Designing a nanobody against the bacillithiol system redox-active protein YtxJ

The site chosen on this target poses a mixed chemical problem. It combines acidic side chains on helices, a greasy patch of leucines and a proline, two histidines on strands, and loops offering backbone groups and a few positive charges. A binder has to cover the greasy part while giving the charged and polar groups suitable partners. The target is the bacillithiol system redox-active protein YtxJ from a Planctomycetota bacterium, and the binder is a nanobody. Every structure and every outcome described here was computed; none was measured in an assay.

Target sequence: MTDNVDLPRLSSSEELAGLLELSRERPVMIFKHSTRCPISSFAEREFMDYVPAAAARGVHCVMVLVVEDRQLSLELAEALGVRHQSPQAILVKDRVAAWNDSHERVTSSALERAEAG
Starting nanobody sequence: QVQLVESGGGLVQAGGSLRLSCTASGRTFSLYNMAWFRQAPGKEREFLATVWVPYGSPYYMDSVKGRFTISRDKGKNTVYLQMDSLKPEDTAVYYCTAKEASYSNKKYWGQGTQVTVSS

Structure prediction before any mutation:
């Protein structure tokens, strides 16, 4: 179990709005994490492995805690038109979801492939 | 621990300009977001603008877009709010906030600085 997650955590509607606007300037990779789910712990490790190189390429990586911030997680799903799942990764470009995947399919190689297009 | 100190508030005539500063000190390397709020007498706190610390990218509420500019001085952990074309309804206490990139999602608030816009 990881308790040293070193990512920005999205926690308000204002931050969500700002994040979507940021996606006009740089890719945003969102990771929806459940603190109650073992599969989410695996996906979290995969996401964290992806983050350093992604950040170096200019990708903004951010976490949403789906239990602690459930309402915000649902707002995100509605704003992007992506069915809520957990764990889930969503790539956002120009305010729209360009890609998403969930569960065991959230791997560092999948994230890299999605980023590349 | 992060401490935030605002400065630059004061009295200004309508149509005038004022520049607020907010300096963060302490363990600031983990900050990812700094923002400005305000609270007028008898009203709820209102979010105004934020800047994404690593990139300098801003976001503004419509009520201040075009009149206010948020920016940062990377070397000094300082964020500014340039306020132009001030109106009496901009009279409020202005607060700086900052957030950490962590599970705890700690949010820090400054003490506030008074801005008064006279007609």
């Amino acid at each position: 179990m990881t308790d040293n997650v070193d990512l920005p955590r999205l926690s308000s509607s204002e931050e969500l709005a700002g994040l979507l606007e940021l996606s006009r300037e740089r890719p945003v990779m969102i990771f929806k994490h459940s603190t109650r789910c073992p599969i989410s712990s695996f996906a979290e490790r995969e996401f964290m492995d992806y983050v350093p190189a992604a950040a170096a390429r200019g990708v903004h990586c951010v976490m949403v805690l789906v239990v602690e911030d459930r309402q915000l997680s649902l707002e995100l799903a509605e704003a992007l038109g992506v069915r809520h799942q957990s764990p889930q990764a969503i790539l956002v470009k120009d305010r729209v979801a360009a890609w998403n995947d969930s569960h065991e399919r959230v791997t560092s190689s999948a994230l890299e492939r999605a980023e590349a297009g | 621990q992060v401490q935030l100190v605002e400065s630059g508030g004061g009295l200004v005539q309508a149509g005038g300009s004022l520049r607020l500063s907010c300096t963060a000190s302490g363990r600031t390397f983990s900050l990812y977001n700094m923002a400005w709020f305000r609270q007028a007498p008898g009203k709820e706190r209102e979010f105004l603008a934020t800047v994404w610390v690593p990139y300098g990218s801003p976001y503004y509420m419509d009520s201040v877009k075009g009149r206010f500019t948020i920016s940062r001085d990377k070397g000094k952990n300082t964020v500014y709010l340039q306020m132009d074309s001030l109106k009496p309804e901009d009279t409020a206490v202005y607060y700086c906030t900052a957030k950490e990139a962590s599970y705890s999602n700690k949010k820090y608030w400054g003490q506030g600085t008074q801005v008064t816009v006279s007609s």

Residues are numbered sequentially along each chain. In the starting model, the binder's Trp52 and Tyr55, in the second loop, covered the target's Leu22 and His60, with Tyr55 also hydrogen-bonded to His60. Tyr59 lay against the target's Ala17, Gly18 and Glu21. In the third loop, Lys99 formed a salt bridge with the target's Glu15, and Tyr103 reached His33, Met63 and Leu65. Tyr32, in the first loop, rested on the target's Pro8.

The first mutant carried two swaps, tyrosine 55 to glycine and alanine 101 to asparagine. It was predicted to bind far more weakly than the starting design, which stayed the current lead. Tyr55 had contacted the target's Leu22, Arg26 and His60, and Ala101 its Pro8; the mutant had no reliable modelled placement. Glycine has no side chain to replace the tyrosine's contacts, a likely contributor, though the pair cannot be separated.

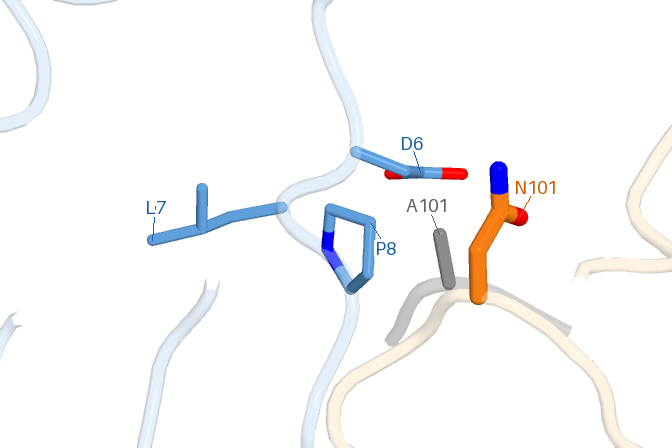
Close-up of alanine 101 to asparagine near the target's Asp6, Leu7 and Pro8, with the old side chain gray, the new one orange and target residues blue. Dashes in these pictures mark polar contacts in a single prediction; some don't hold up in repeat predictions, and the text doesn't count them.

The next mutant combined tryptophan 52 to tyrosine with tyrosine 103 to arginine. It was predicted to improve binding, and both swaps were carried forward. Tyr52 gave up the tryptophan's packing on the target's His60 but hydrogen-bonded through its side chain to the backbone of Gly18 and Leu19. Arg103 lost the tyrosine's contacts with His33, Met63 and Leu65 and gained a salt bridge with Glu44. Opposite charges plausibly helped there, but neither swap was tested alone.

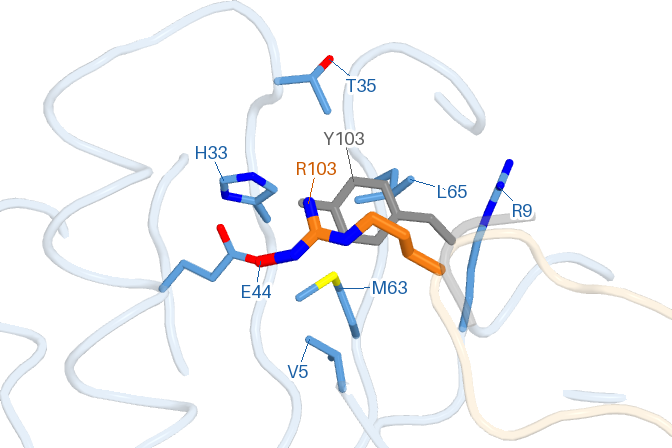
Close-up of tyrosine 103 to arginine, with the target's Arg9, His33, Glu44, Met63 and Leu65 among the residues drawn.

Tyrosine 55 to isoleucine was then tried alone. The modelled interaction became much weaker, so the swap was dropped. Isoleucine kept contact with the target's Arg26 but lost Leu22 and His60, including the hydrogen bond to His60. The likely reason is that isoleucine has neither an aromatic ring nor a hydroxyl.

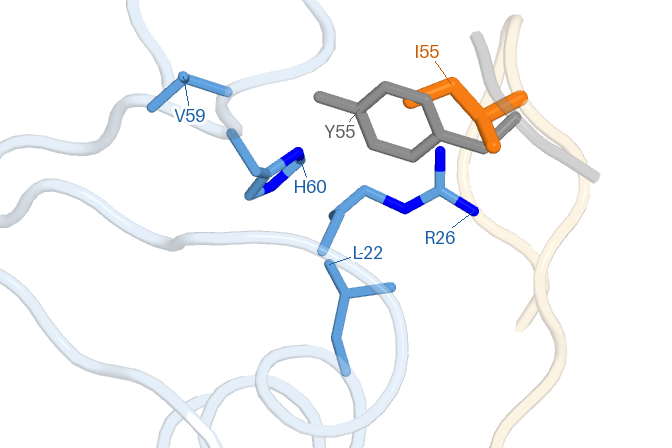
Close-up of tyrosine 55 to isoleucine, with the target's Leu22, Arg26, Val59 and His60.

Tyrosine 32 to leucine came together with lysine 99 to asparagine. This mutant greatly underperformed the current lead in silico and was set aside. Tyr32 had packed on the target's Pro8 and His60, while Lys99 had paired with Glu15 and hydrogen-bonded to Ser11. No dependable pose replaced these contacts. Asparagine carries no charge to offer Glu15, which may explain part of the loss.

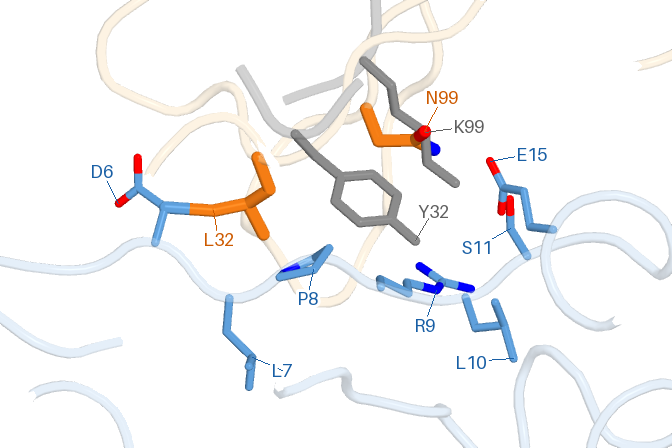
Close-up of tyrosine 32 to leucine and lysine 99 to asparagine, with the target's Pro8, Arg9, Ser11 and Glu15 among the residues drawn.

Another mutant changed tyrosine 52 to glutamine and tyrosine 59 to lysine. By the model it was much less likely to bind, and neither swap was kept. The binder settled in a different pose, where Gln52 made only marginal contact with the target's Leu7, Pro8 and Arg9, and Lys59 held nothing steadily. Losing two aromatic side chains at once probably cost the original pose its support.

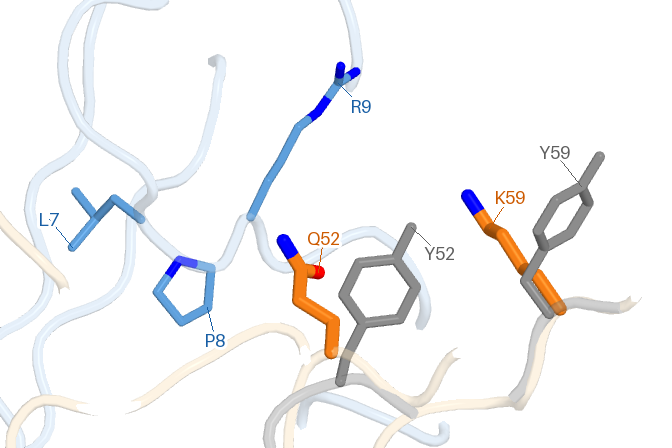
Close-up of tyrosine 52 to glutamine and tyrosine 59 to lysine near the target's Leu7, Pro8 and Arg9, with the old binder laid onto the new pose.

Tyrosine 55 to phenylalanine, a single swap, removed just one hydroxyl. It was predicted to impair binding severely, and Tyr55 was retained. Phe55 still touched the target's Arg26, but contact with Leu22 and His60 disappeared. Since the ring was still present, the missing hydroxyl, and with it the hydrogen bond to His60, is the likeliest cause.

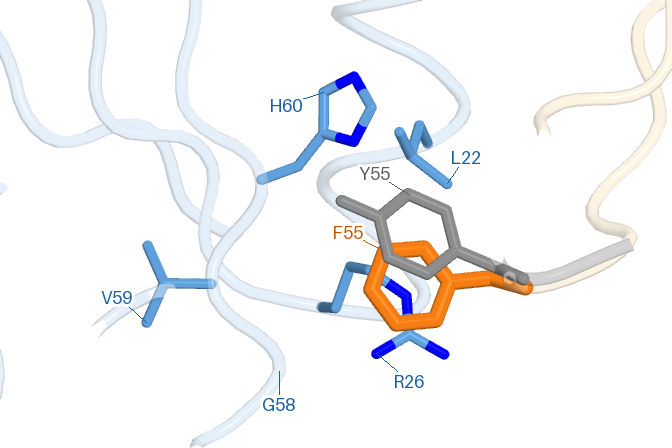
Close-up of tyrosine 55 to phenylalanine, with the target's Leu22, Arg26, Gly58, Val59 and His60.

Three swaps arrived together next: tyrosine 32 to alanine, tyrosine 59 to glutamine and alanine 101 to proline. The mutant was predicted to bind far more weakly, and the current lead stood. In that lead, Tyr32 covered the target's Pro8 and His60, Tyr59 covered Ala17, Gly18 and Glu21, and Ala101 sat against Asp6 and Pro8. The mutant's placement was too uncertain to read. Two large aromatic surfaces were lost, a reasonable partial explanation.

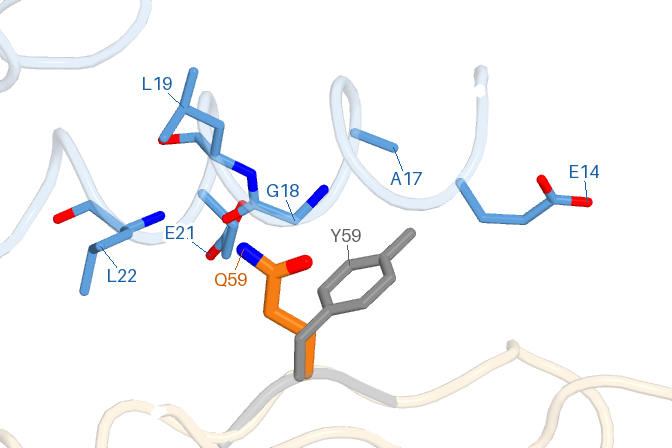
Close-up of tyrosine 59 to glutamine near the target's Glu14, Ala17, Gly18, Leu19, Glu21 and Leu22, with the mutant laid onto the earlier design's pose.

The following mutant joined proline 58 to threonine, arginine 103 to tyrosine and asparagine 105 to glycine. Its modelled interaction was much weaker, and all three swaps were dropped. Residue 58 had no steady target contact before or after. Tyr103 hydrogen-bonded to the target's Glu44 and packed on Met48 and Met63, but the salt bridge was gone; Gly105 lost the hydrogen bond to Ser11. An uncharged partner for Glu44 may have been part of the problem.

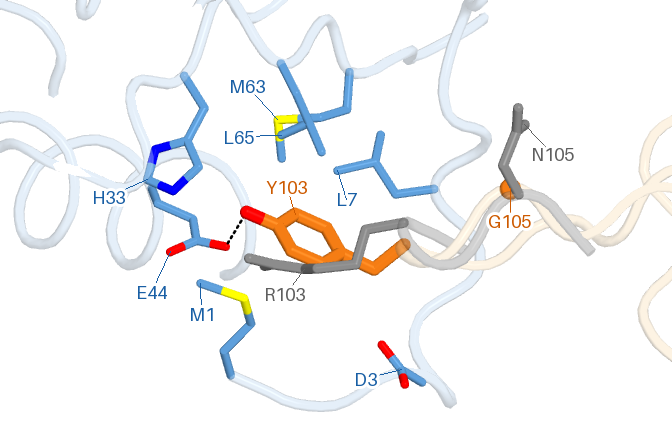
Close-up of arginine 103 to tyrosine and asparagine 105 to glycine, with the target's Leu7, His33, Glu44, Met63 and Leu65 among the residues drawn.

Tyrosine 55 to leucine was paired with lysine 99 to tyrosine. The mutant was far less likely to bind, by the model, and was not kept. The lead's Tyr55 contacts with the target's Leu22, Arg26 and His60, and the Lys99 salt bridge with Glu15, had no trustworthy counterpart. Leucine cannot hydrogen-bond to His60, and tyrosine lacks lysine's positive charge; either loss could have mattered.

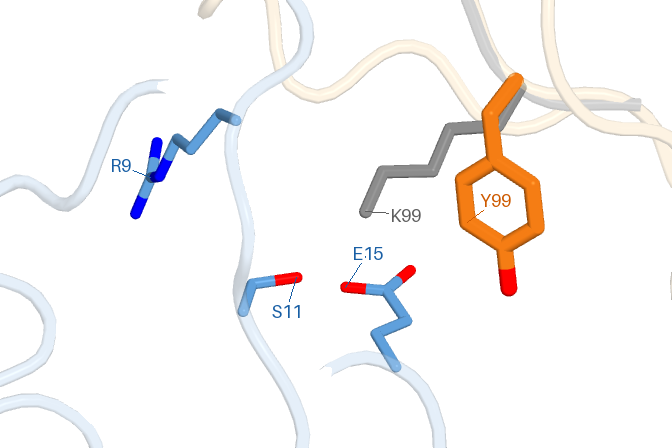
Close-up of lysine 99 to tyrosine near the target's Arg9, Ser11 and Glu15, with the mutant laid onto the earlier design's pose.

Another triple mutant held tyrosine 32 to isoleucine, tyrosine 55 to histidine and arginine 103 to methionine. It fell far behind the current lead in predicted binding, and nothing was carried forward. The swaps touched the contacts with the target's Pro8 and His60, with Leu22 and Arg26, and with Glu44, and no clear pose emerged. Methionine cannot form a salt bridge with Glu44, but the share due to each swap is unknown.

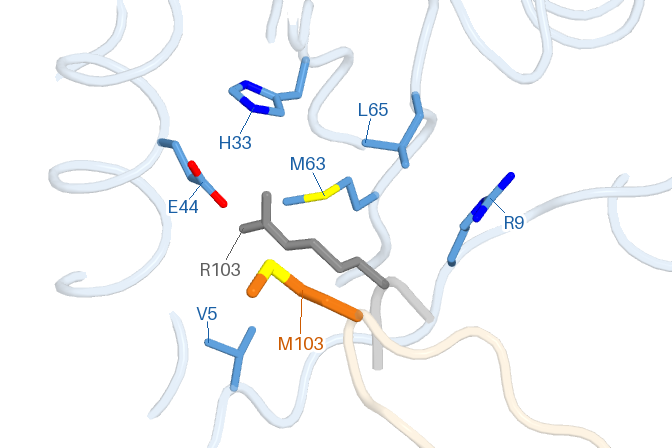
Close-up of arginine 103 to methionine, with the target's Arg9, His33, Glu44, Met63 and Leu65 among the residues drawn and the mutant laid onto the earlier design's pose.

Phenylalanine 29 to serine's branched alternative, isoleucine, was combined with tyrosine 32 to glutamate and lysine 99 to serine. Binding was predicted to be strongly impaired, and the lead was unchanged. Phe29 had made no steady target contact, whereas Tyr32 and Lys99 both had. The model found no secure placement for the mutant. Replacing a positive charge facing the target's Glu15 with neutral serine, while adding a negative charge nearby, plausibly worked against this acidic patch.

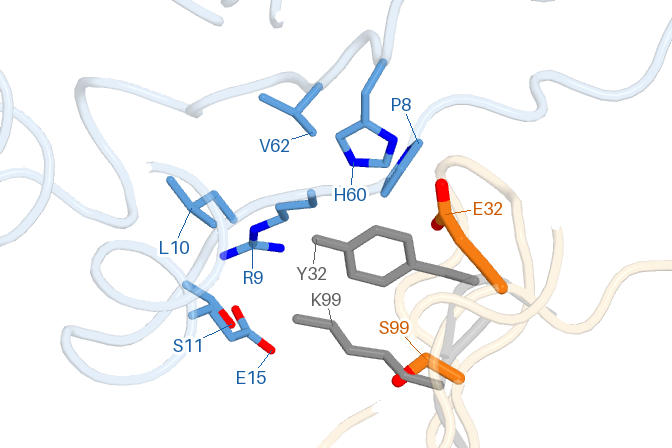

Close-up of lysine 99 to serine and tyrosine 32 to glutamate, with the target's Pro8, Ser11, Glu15 and His60 among the residues drawn and the mutant laid onto the earlier design's pose.Residue 29 in that mutant was simply isoleucine; the lead kept its phenylalanine there. The next mutant paired tyrosine 32 to glutamine with tyrosine 52 to proline. It underperformed by a wide margin in silico, and both tyrosines stayed. Tyr52 had hydrogen-bonded to the backbone of the target's Gly18 and Leu19 and packed on Leu22, and no well-defined pose took over. Proline's side chain can neither hydrogen-bond nor offer an aromatic ring, which probably contributed.



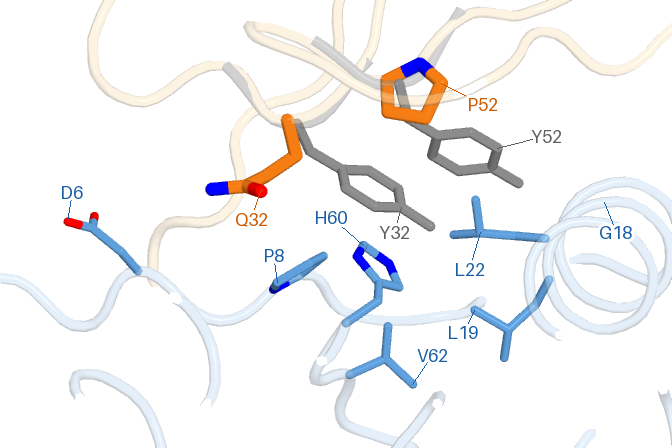
Close-up of tyrosine 32 to glutamine and tyrosine 52 to proline, with the target's Pro8, Gly18, Leu19, Leu22 and His60 among the residues drawn and the mutant laid onto the earlier design's pose.

Tyrosine 55 to asparagine was tested with alanine 101 to proline. The pair was predicted to bind much more weakly and was rejected. Tyr55's contacts with the target's Leu22, Arg26 and His60, and Ala101's with Asp6 and Pro8, could not be traced in a reliable pose. Asparagine is polar but lacks the tyrosine's broad ring, a possible reason.

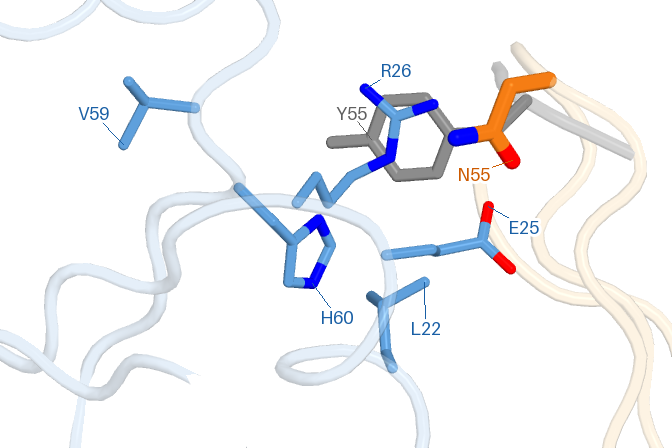
Close-up of tyrosine 55 to asparagine near the target's Leu22, Glu25, Arg26, Val59 and His60, with the mutant laid onto the earlier design's pose.

Proline 54 to glutamate was a single swap in the second loop. It was predicted to improve binding and became part of the current lead. Neither side chain made steady contact with the target. Elsewhere, Tyr32 gained a hydrogen bond to the target's His60, while third-loop contacts with Asp6, Leu7, Pro8 and Arg9 rearranged. The contacts do not explain how residue 54 produced the gain.

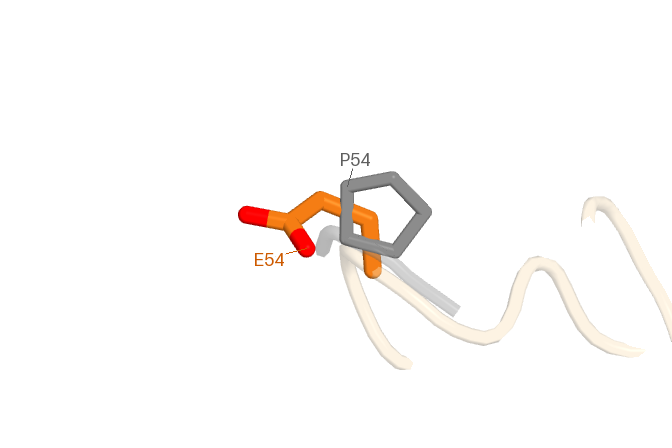
Close-up of proline 54 to glutamate, with no target residue close enough to be drawn.

Tyrosine 32 to phenylalanine was next, again alone. The modelled interaction weakened greatly, so Tyr32 remained. Phe32 still packed on the target's Pro8 and His60 and added Val62, but the hydrogen bond to His60 was lost. So was Tyr55's bond to the same histidine, and Tyr52 lost its contact with Leu22. The absent hydroxyl is the probable source.

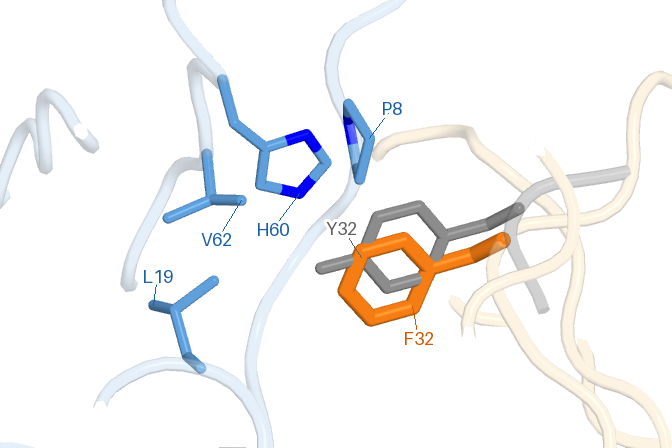
Close-up of tyrosine 32 to phenylalanine, with the target's Pro8, Leu19, His60 and Val62.

Arginine 103 to proline was also made by itself. It was predicted to impair binding badly, and the arginine was kept. In the lead, Arg103 had salt bridges with the target's Asp6 and Glu44 and packed on Met63. Pro103 held no steady contact, the pose shifted, and Asn105 lost its contacts with Arg9 and Ser11. Removing the positive charge is a plausible cause.

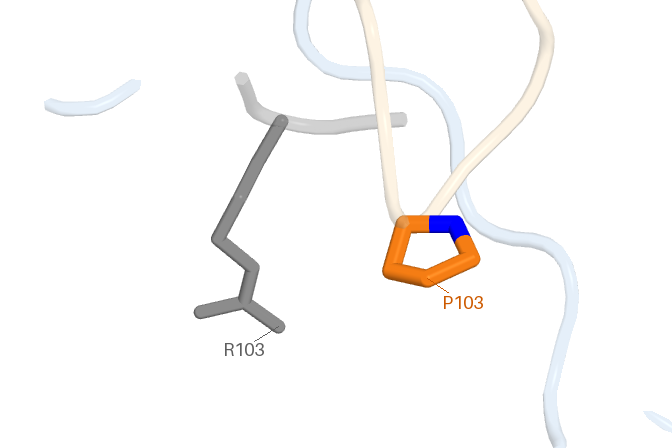
Close-up of arginine 103 to proline, with the old binder laid onto the new pose and no target residue close enough to be drawn.

A further mutant combined phenylalanine 29 to serine, tyrosine 52 to tryptophan and asparagine 105 to glycine. It outperformed the current lead in silico, and all three swaps were carried forward. Trp52 packed on the target's Glu15, Gly18, Leu19, Leu22 and His60, giving up the tyrosine's hydrogen bonds to the backbone. Tyr32 moved from His60 to Glu15, with a hydrogen bond there. Residue 29 still had no steady contact, and Gly105 lost the bond to Ser11. The larger aromatic surface of tryptophan may have helped, but the swaps were not separated.

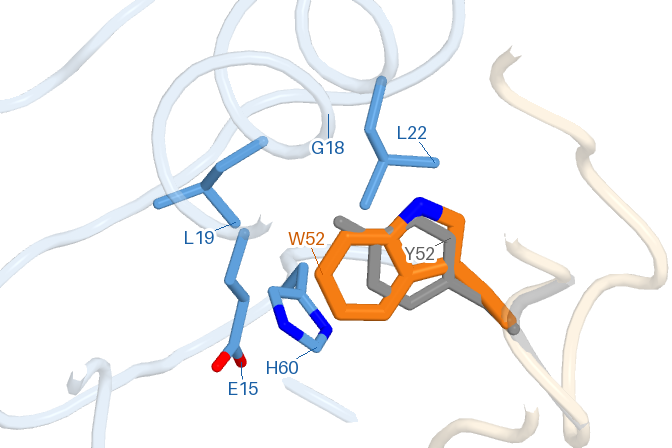
Close-up of tyrosine 52 to tryptophan, with the target's Glu15, Gly18, Leu19, Leu22 and His60.

Tryptophan 52 to phenylalanine was then combined with arginine 103 to tyrosine. The mutant was predicted to bind far more weakly, and neither swap was kept. Phe52 retained most of the tryptophan's packing but lost the target's Glu15, and Tyr32 lost its contacts there too. Tyr103 hydrogen-bonded to Glu44 and packed on Met63 and Leu65, without a salt bridge. The lost charge may have outweighed the added packing, though the smaller ring at 52 could share the blame.

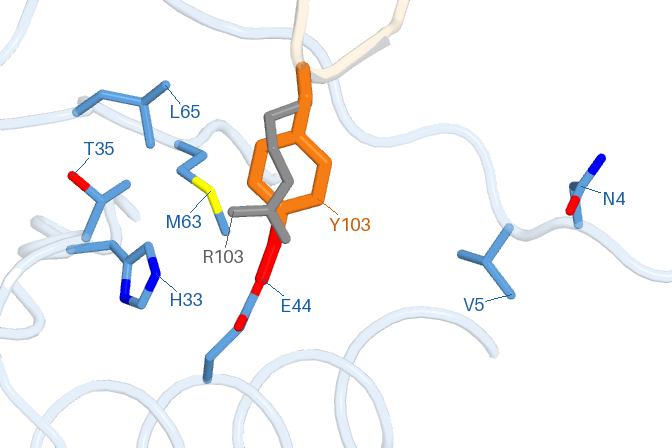
Close-up of arginine 103 to tyrosine, with the target's His33, Thr35, Glu44, Met63 and Leu65 among the residues drawn.

The best design overall was therefore the mutant that brought in Ser29, Trp52 and Gly105, on top of the earlier Glu54 and Arg103. It was predicted to bind far more tightly than the starting nanobody. Position 52 had returned to its original tryptophan, so the net differences from the start lay at 29, 54, 103 and 105.

Final nanobody sequence: QVQLVESGGGLVQAGGSLRLSCTASGRTSSLYNMAWFRQAPGKEREFLATVWVEYGSPYYMDSVKGRFTISRDKGKNTVYLQMDSLKPEDTAVYYCTAKEASRSGKKYWGQGTQVTVSS

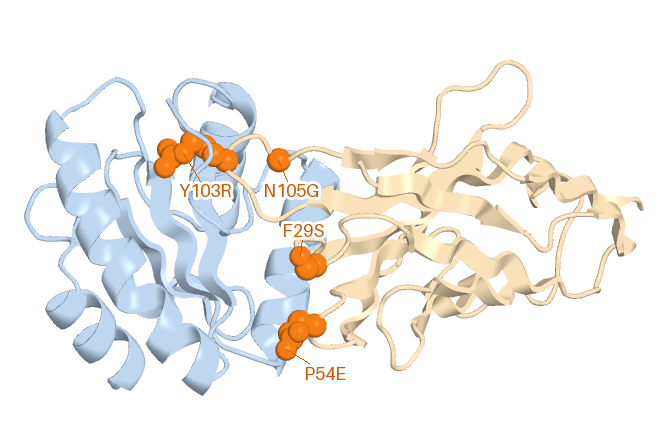
The whole final complex, with the target pale blue, the binder pale orange, and the side chains that differ from the start shown as orange spheres.

For this target, the predictions favor a binder that keeps tyrosine at 55 and 32. At both positions, phenylalanine alone was predicted to cost a great deal, so the hydroxyl seems to matter as well as the ring. Position 103 favors arginine, facing the target's Glu44: proline alone fared far worse, and tyrosine and methionine did so only alongside other swaps. Position 52 suits a large aromatic side chain. Tryptophan and tyrosine each appeared in improved designs, while glutamine, proline and phenylalanine appeared in much weaker ones, always in company.

Lysine 99, facing the target's Glu15, and Tyr59, lying against the helix at Ala17, Gly18 and Glu21, also look worth keeping, although their replacements were never tested alone. The same doubt covers Ala101, where asparagine and proline both appeared in poor combinations. Glutamate at 54 was favored on its own, for reasons the contacts leave open. Serine 29 and Gly105 came in with Trp52, so their separate value is unknown, and glycine 105 had also appeared in a much weaker combination. What the predictions advise against is removing the hydroxyls at 32 and 55, or giving up the positive charge at 103; losing the charge at 99 or the aromatic ring at 52 or 59 looks risky too.